Substitutions in a nanobody against a phage tail tape measure protein

Target, the phage tail tape measure protein from Clostridioides difficile: MIVSGGTFKTLNVPLSEANALLGILANRGLKGSEAGNSLNSIMINLTSGAGQAGVAMKELGLSAFDSNGKFKGMANVLMELKEKTKDMTEEQRTMYLSMIGGKTQISTLQALLSGVGEEIGRAS

Starting nanobody (both chains are numbered sequentially): QVQLQESGGGLVQAGGSLRLSCATSTHLNSLRRMAWFRQAPGKEREFVAVLYLVSGRTDYANSVKNRFTISRDNAKNTVYLQMNSLKPEDTAVYYCAAKLLSEMLGEGDGFPNWGQGTQVTVSS

Predicted starting complex, target first:
């Protein structure tokens, strides 16, 4: 269960945080390289500022980076997204999460959001 | 499809205030965003303000920051533009625009639905 180090290393994501997020996915049946690839894809989407994911983040008033341009941490970004979507209607939530995760990653994204407040706390 | 109807335009002296209304034919919870644009004679249409209806976030053109405020009234299915400290250069036809939750993903910041406009004239 080794996550590719690409995006995670570039953004200095701690190994303990990466493993905690993979644990959330494993508890929901997504394991191995599939879990790592899905997590990496979602992280790219949350941090790229481009495409449908960038539009969604802009409309929600979220950024993966703080005012100094520093990455907030994957768990923190996911917790903010969870908080911003908690009071949405099902139609609103489905639309914004599909923009961020696309059709292929929406289930992974939902799994991450369901677990980040309960199975891992804020990391920083 | 959504119908948009602007109202509240008129003649006002410099330094005065007006509130524009944009009534929608649908519940505001069916919208992603609504915006105000304006077009002065002989000029291109320009962005004024946007309200992201799900998050509540707003954004403004620099020329109107701290003078104009976009807001909503869900019970009346109406979005407003409060214009204070008006200047002759604010003279224009003001249009509201909207994008529905159901309208195509990935369209960036474009707006497929437009009202017919309301004239605002600011005299010196």
């Amino acid at each position: 269960m080794i996550v590719s180090g690409g995006t995670f290393k570039t953004l200095n994501v701690p190994l303990s945080e990466a493993n905690a997020l993979l644990g959330i996915l494993a508890n929901r049946g997504l394991k191995g390289s599939e879990a790592g690839n899905s997590l990496n894809s979602i992280m790219i989407n949350l941090t790229s500022g481009a495409g449908q994911a960038g539009v969604a983040m802009k409309e929600l008033g979220l950024s993966a980076f703080d005012s100094n341009g520093k990455f907030k941490g994957m768990a923190n970004v996911l917790m903010e997204l969870k908080e911003k979507t908690k009071d949405m209607t099902e139609e609103q939530r489905t639309m914004y999460l599909s923009m961020i995760g696309g059709k292929t990653q929406i289930s992974t994204l939902q799994a991450l959001l369901s677990g980040v407040g309960e199975e891992i706390g804020r990391a920083s | 499809q959504v119908q948009l109807q602007e109202s509240g335009g008129g003649l006002v002296q410099a330094g005065g205030s007006l509130r524009l209304s944009c009534a929608t034919s649908t519940h505001l919870n069916s919208l992603r965003r609504m915006a105000w644009f304006r077009q002065a004679p002989g000029k291109e249409r320009e962005f004024v303000a946007v309200l992201y209806l799900v998050s509540g976030r707003t954004d403004y053109a620099n020329s109107v920051k701290n003078r104009f405020t976009i807001s909503r009234d869900n019970a009346k299915n109406t979005v407003y533009l409060q214009m204070n400290s008006l200047k002759p250069e604010d003279t224009a036809v003001y249009y509201c625009a909207a994008k529905l939750l159901s309208e195509m993903l990935g369209e960036g910041d474009g707006f497929p639905n437009w009202g017919q406009g309301t004239q605002v004239t600011v005299s010196s």

All structures and effects here are computed, and none has been confirmed by experiment.

1. Nanobody Arg33 forms a salt bridge with target Glu59, and Val54 rests against target Met88, Gln92 and Tyr96. Does changing arginine 33 to lysine and valine 54 to proline leave predicted binding intact? Prediction: Yes, and it improves it greatly. Lys33 only grazes Glu59, Pro54 keeps valine's partners, and nanobody Met104 replaces Leu105 against target Met95. Proline may stiffen CDR2 in a useful shape, though neither substitution is tested alone. This variant becomes the baseline.

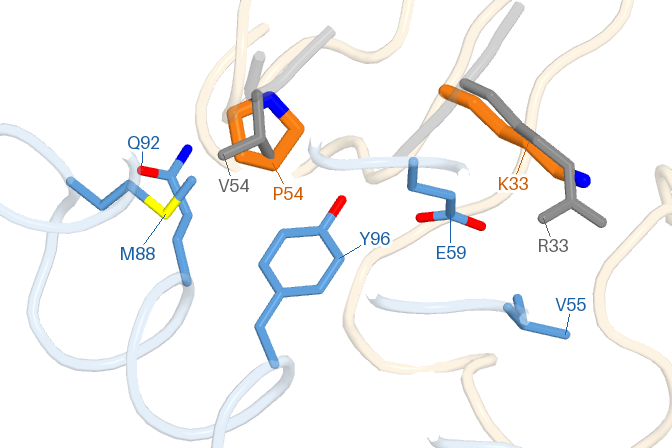
Valine 54 to proline and arginine 33 to lysine, with old side chains gray, new ones orange, and target residues including Glu59, Met88, Gln92 and Tyr96 blue. Here and below, any dashes link polar atoms that lie close in one sampled model; the text follows the consensus of the predictions, so the two can differ.

2. Gly108 in CDR3 brushes target Val55. Rank glycine 108 to tryptophan against the baseline: which is predicted to bind more strongly? Prediction: Neither; they look equivalent. Trp108 finds no lasting contact, so its ring probably lies outside the interface. The baseline stays.

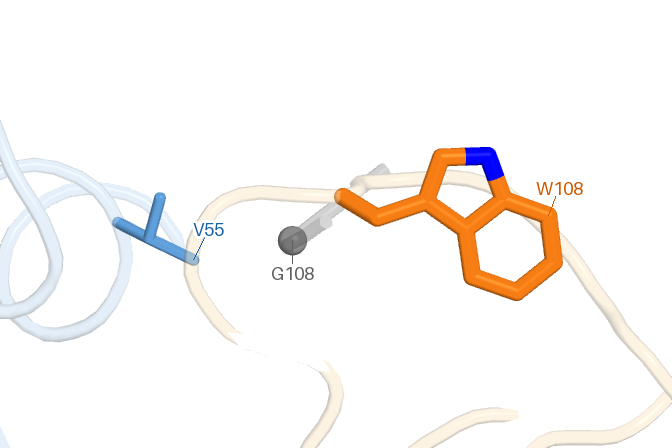
Glycine 108 to tryptophan, with target Val55.

3. Tyr52 lies against target Glu59, and Pro54 against target Met88, Gln92 and Tyr96. If I introduce tyrosine 52 to arginine and proline 54 to serine, does predicted binding go down? Prediction: Yes, it drops sharply. The nanobody can no longer be placed reliably, so no new contacts can be described. Losing both rings may remove packing surface and loosen CDR2. The baseline stays.

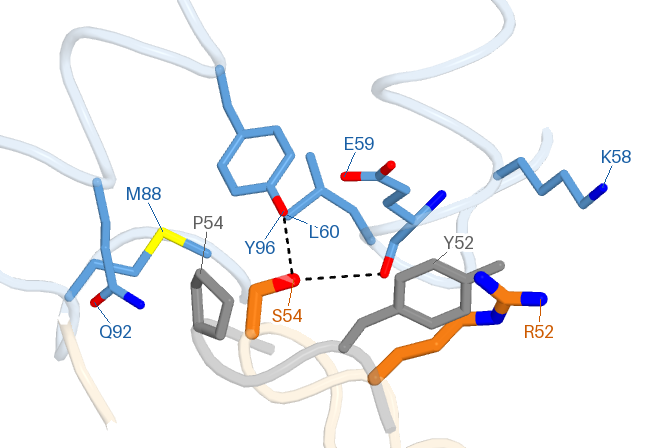
Proline 54 to serine and tyrosine 52 to arginine, with target Glu59, Met88, Gln92 and Tyr96.

4. Lys33 grazes target Glu59, Tyr52 packs against it, and Ser55 hydrogen-bonds to its backbone while touching target Leu60. Asp109 brushes target Lys58. Would you expect lysine 33 to glutamine, tyrosine 52 to glycine, serine 55 to threonine and aspartate 109 to glycine together to destabilise the complex? Prediction: Yes, it is likely destabilised. Gln33 still grazes Glu59, neither glycine holds a contact, and Thr55 keeps only Leu60. Nanobody Arg57 moves its hydrogen bond from the backbone of Lys58 to that of Glu59. The missing tyrosine ring is one plausible cause among several. The baseline stays.

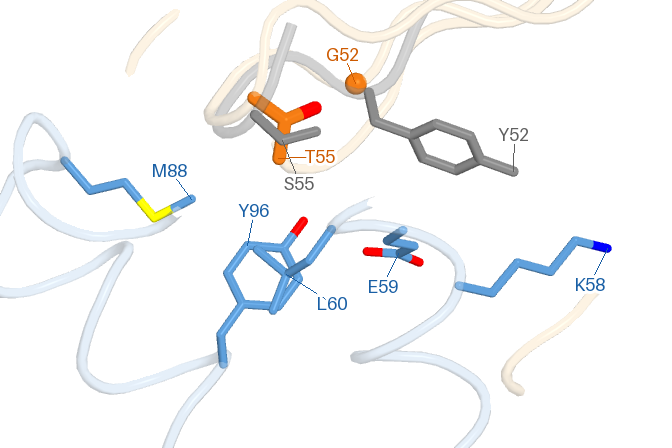
Serine 55 to threonine and tyrosine 52 to glycine, with target Lys58, Glu59 and Leu60.

5. Ser55 touches target Leu60 and hydrogen-bonds to the target Glu59 backbone, while Leu53, Ser102 and Leu105 have no stable contacts. Does combining leucine 53 to valine, serine 55 to valine, serine 102 to tryptophan and leucine 105 to proline leave predicted binding intact? Prediction: Yes, and it improves it. Trp102 hydrogen-bonds to target Glu91 and packs against Glu91, Thr94 and Met95, while nanobody Met104 leaves Met95. Nanobody Val55 keeps Leu60, and Arg57 takes over the Glu59 backbone bond. Val53 makes no steady contact, and Pro105 skims target Gln52. Tryptophan's broad ring may explain the gain, but its share is not isolated. All four substitutions enter the baseline.

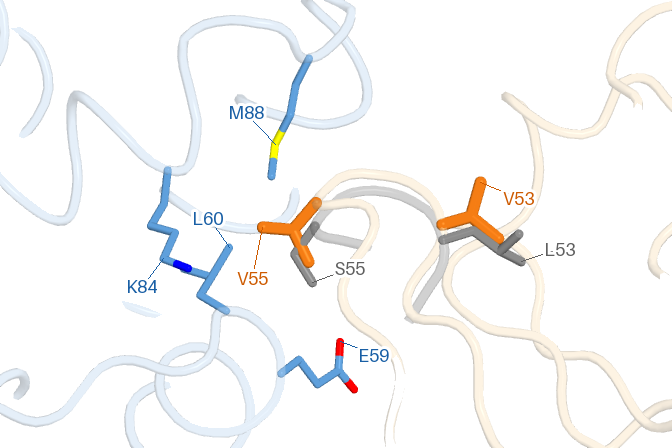
Serine 55 to valine and leucine 53 to valine, with target Glu59, Leu60, Lys84 and Met88.

6. Lys33 lightly touches target Glu59, and Pro54 sits against target Met88, Gln92 and Tyr96. Which is predicted to bind more strongly, the baseline or a variant with lysine 33 to isoleucine and proline 54 to phenylalanine? Prediction: The baseline does. Ile33 packs against Glu59, Phe54 keeps proline's partners, and nanobody Met104 reaches target Met99, so the contacts do not explain the decline. Losing proline's rigidity or lysine's charge could matter. Both substitutions are dropped.

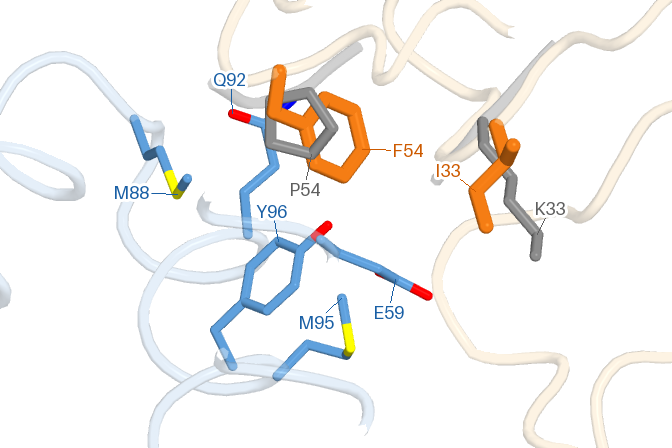
Proline 54 to phenylalanine and lysine 33 to isoleucine, with target Glu59, Met88, Gln92 and Tyr96.

7. Leu100 in CDR3 has no lasting contact with the target. If I introduce leucine 100 to alanine, does predicted binding go down? Prediction: Yes, it drops. Ala100 makes no steady contact either, but nearby Trp102 loses its hydrogen bond to target Glu91 and its packing against Glu91 and Thr94. Leucine probably supports the loop shape that positions the tryptophan. The baseline stays.

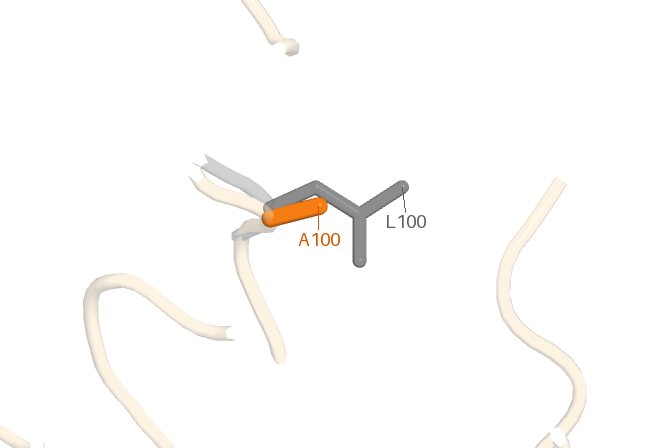
Leucine 100 to alanine, with no target residue near enough to draw.

8. Gly106, also in CDR3, has no lasting target contact. Would you expect glycine 106 to leucine to destabilise the complex? Prediction: No, the complex is likely stabilised. Leu106 settles against target Gln52 and Met99, and nanobody Glu107 now meets Gln52 too. Leucine probably buries nonpolar surface that glycine left uncovered. This variant becomes the baseline.

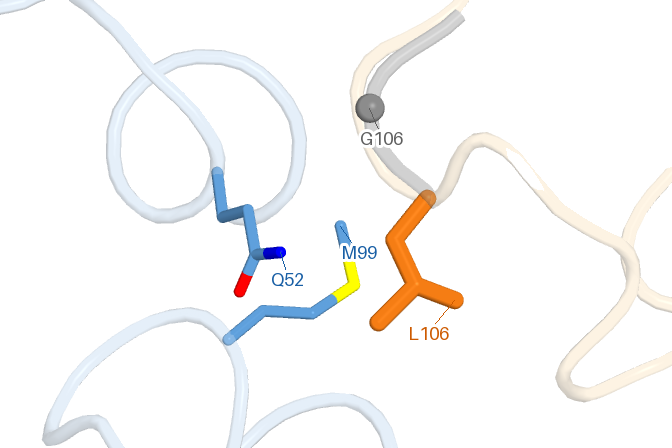
Glycine 106 to leucine, with target Gln52 and Met99.

9. Pro54 contacts target Met88, Gln92 and Tyr96, and Leu106 contacts target Gln52 and Met99. Does restoring the starting residues, proline 54 to valine and leucine 106 to glycine, leave predicted binding intact? Prediction: No, it impairs binding severely. Val54 keeps the same partners, but Gly106 only skims target Gln52 and Val55, and nanobody Glu107 loses Gln52. This undoes the gain of variant 8, and the size of the fall suggests that proline contributes as well. The baseline stays.

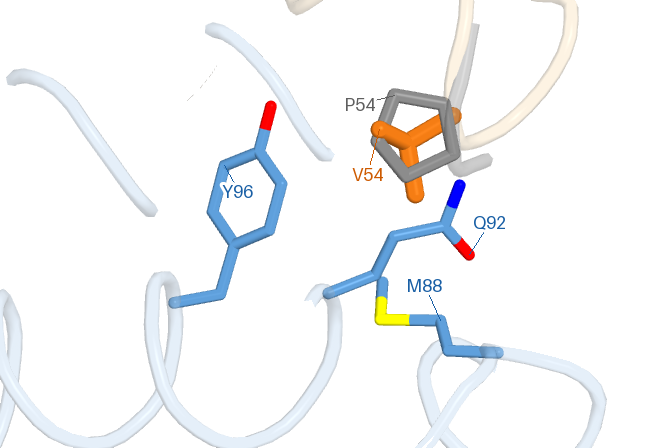
Proline 54 to valine, with target Met88, Gln92 and Tyr96.

10. Glu107 rests against target Gln52. Rank glutamate 107 to asparagine against the baseline: which is predicted to bind more strongly? Prediction: Neither; they appear about equal. Asn107 keeps the contact, which seems not to need a negative charge. Glutamate is retained.

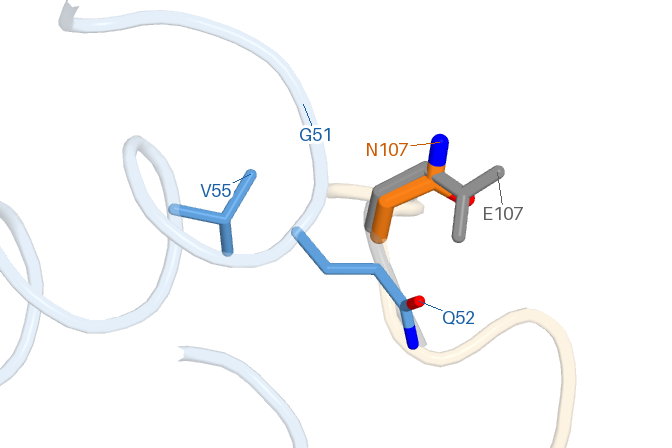
Glutamate 107 to asparagine, with target Gly51, Gln52 and Val55.

11. Leu101 nestles against target Glu91, Gln92 and Met95. If I introduce leucine 101 to tryptophan, does predicted binding go down? Prediction: Yes, it falls steeply. Trp101 trades Glu91 for target Tyr96, and Leu106 gains Met95. In CDR2, Pro54 loses Gln92 and Tyr96, and Val55 loses target Leu60. The large ring probably crowds that loop away from the target. The baseline stays.

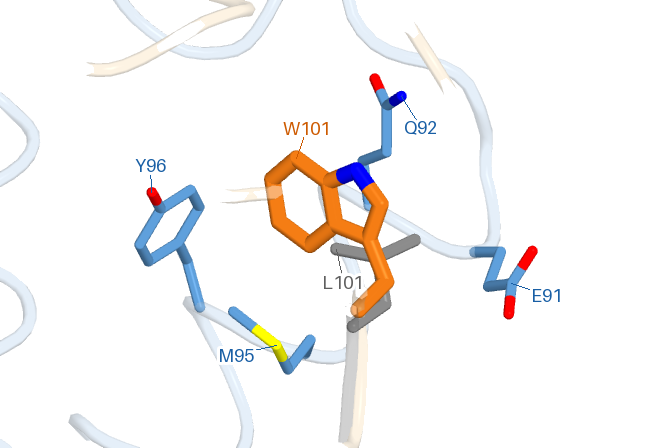
Leucine 101 to tryptophan, with target Glu91, Gln92, Met95 and Tyr96.

12. Tyr52 packs against target Glu59, and Leu101 against target Glu91, Gln92 and Met95. Would you expect tyrosine 52 to phenylalanine with leucine 101 to tyrosine to destabilise the complex? Prediction: Yes, it is likely much less stable. Phe52 keeps Glu59, but Tyr101 loses Gln92. Nanobody Trp102 loses its hydrogen bond to Glu91, while Glu107 gains one to target Gln52. A ring may again fit poorly at 101, though the missing hydroxyl at 52 could contribute. The baseline stays.

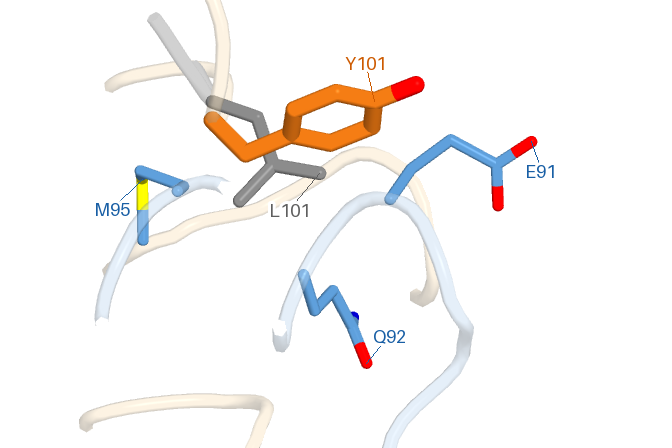
Leucine 101 to tyrosine, with target Glu91, Gln92 and Met95.

13. Starting from the same contacts, does tyrosine 52 to aspartate with leucine 101 to methionine leave predicted binding intact? Prediction: No, it greatly impairs binding. Met101 keeps leucine's partners, but Asp52 hardly reaches target Glu59. Nanobody Asn29 loses its backbone hydrogen bond with target Gln92, and Arg57 leaves target Gly61. Repulsion between aspartate and Glu59 is plausible, although methionine cannot be cleared. The baseline stays.

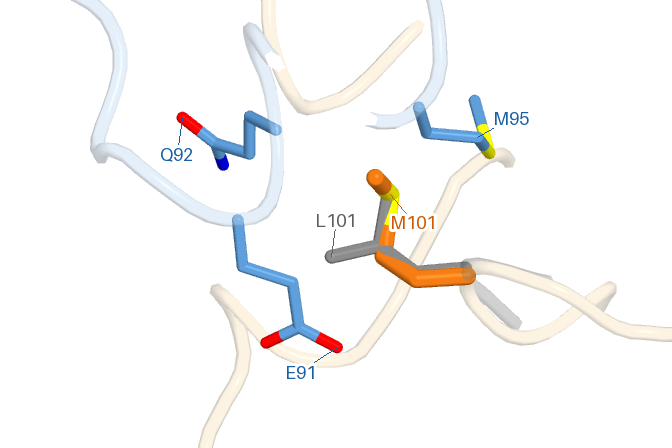
Leucine 101 to methionine, with target Glu91, Gln92 and Met95.

14. Leu101 still meets target Glu91, Gln92 and Met95. Rank leucine 101 to phenylalanine against the baseline: which is predicted to bind more strongly? Prediction: The baseline does. Phe101 swaps Glu91 for target Tyr96, which Pro54 loses, and Trp102 gives up its hydrogen bond to Glu91. Leu106 gains Met95 and Glu107 hydrogen-bonds to target Gln52, apparently without compensating. The smaller penalty than with tryptophan fits crowding by a smaller ring. Leucine is retained.

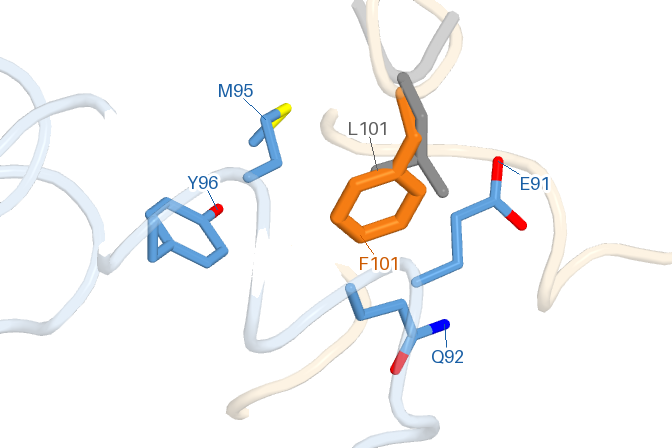
Leucine 101 to phenylalanine, with target Glu91, Gln92, Met95 and Tyr96.

15. Asn29 in CDR1 touches target Thr89 and makes a backbone hydrogen bond with target Gln92. If I introduce asparagine 29 to glutamine, does predicted binding go down? Prediction: No, it holds steady. Gln29 keeps the hydrogen bond and loses Thr89, suggesting that the latter contact matters little. The baseline stays.

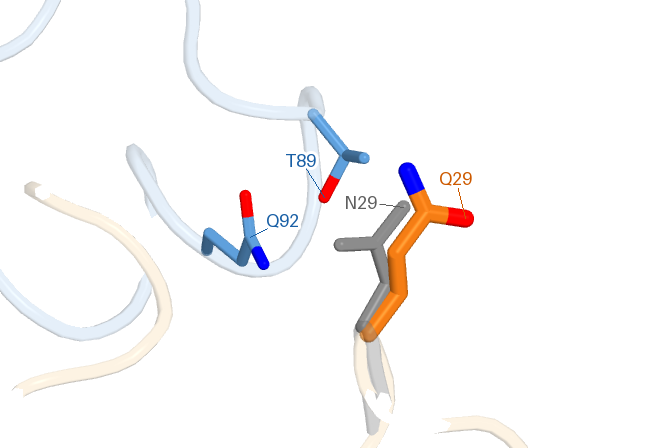
Asparagine 29 to glutamine, with target Thr89 and Gln92.

16. Leu101 contacts target Glu91, Gln92 and Met95, and Leu106 contacts target Gln52 and Met99. Would you expect leucine 101 to arginine with leucine 106 to asparagine to destabilise the complex? Prediction: Yes, it is likely destabilised to a large degree. Arg101 keeps its partners and adds a salt bridge to Glu91, but Trp102 loses Glu91 and Asn29 loses its bond with Gln92. Asn106 packs against Gln52 and gains a backbone hydrogen bond with it, but leaves Met99. Nanobody Asp109 pairs with target Lys58, and nanobody Val55 reaches target Met88. The new polar bonds probably cannot repay the loss of two nonpolar side chains. The baseline stays.

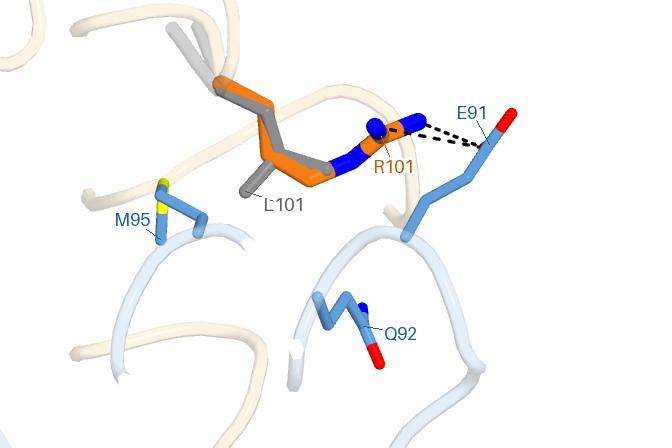
Leucine 101 to arginine, with target Glu91, Gln92 and Met95.

The best design overall is variant 8, predicted to bind far better than the start, with a confidently modelled interface: QVQLQESGGGLVQAGGSLRLSCATSTHLNSLRKMAWFRQAPGKEREFVAVLYVPVGRTDYANSVKNRFTISRDNAKNTVYLQMNSLKPEDTAVYYCAAKLLWEMPLEGDGFPNWGQGTQVTVSS

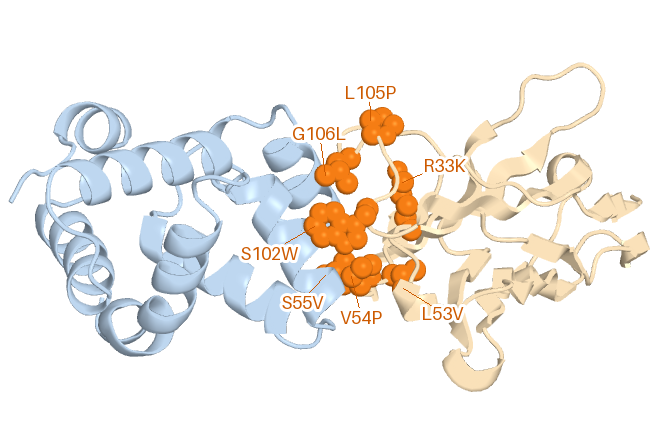
The final complex, with the target pale blue, the nanobody pale orange, and side chains that differ from the start as orange spheres.

The predictions favor close, largely nonpolar packing along the target's helix from Glu91 to Met99. In CDR3, that means leucine at 101 against Glu91, Gln92 and Met95, and leucine at 106 against Gln52 and Met99. Tryptophan at 102 adds packing and a hydrogen bond to Glu91, apparently supported by Leu100.

In CDR2, they favor proline at 54 against target Met88, Gln92 and Tyr96, and tyrosine at 52 against target Glu59, although both were only changed alongside other positions. Valine suits position 55 beside target Leu60, and Arg57 bonds to the backbone of target Lys58 and Glu59. In CDR1, Arg32, which was never varied, pairs with Glu59 and packs against Met95 and Met99.

Positions 29, 107 and 108 tolerate the substitutions tried. The predictions argue against aromatic rings at 101, shrinking Leu100 or Leu106, and trading the leucines at 101 and 106 for polar residues, even when a salt bridge results.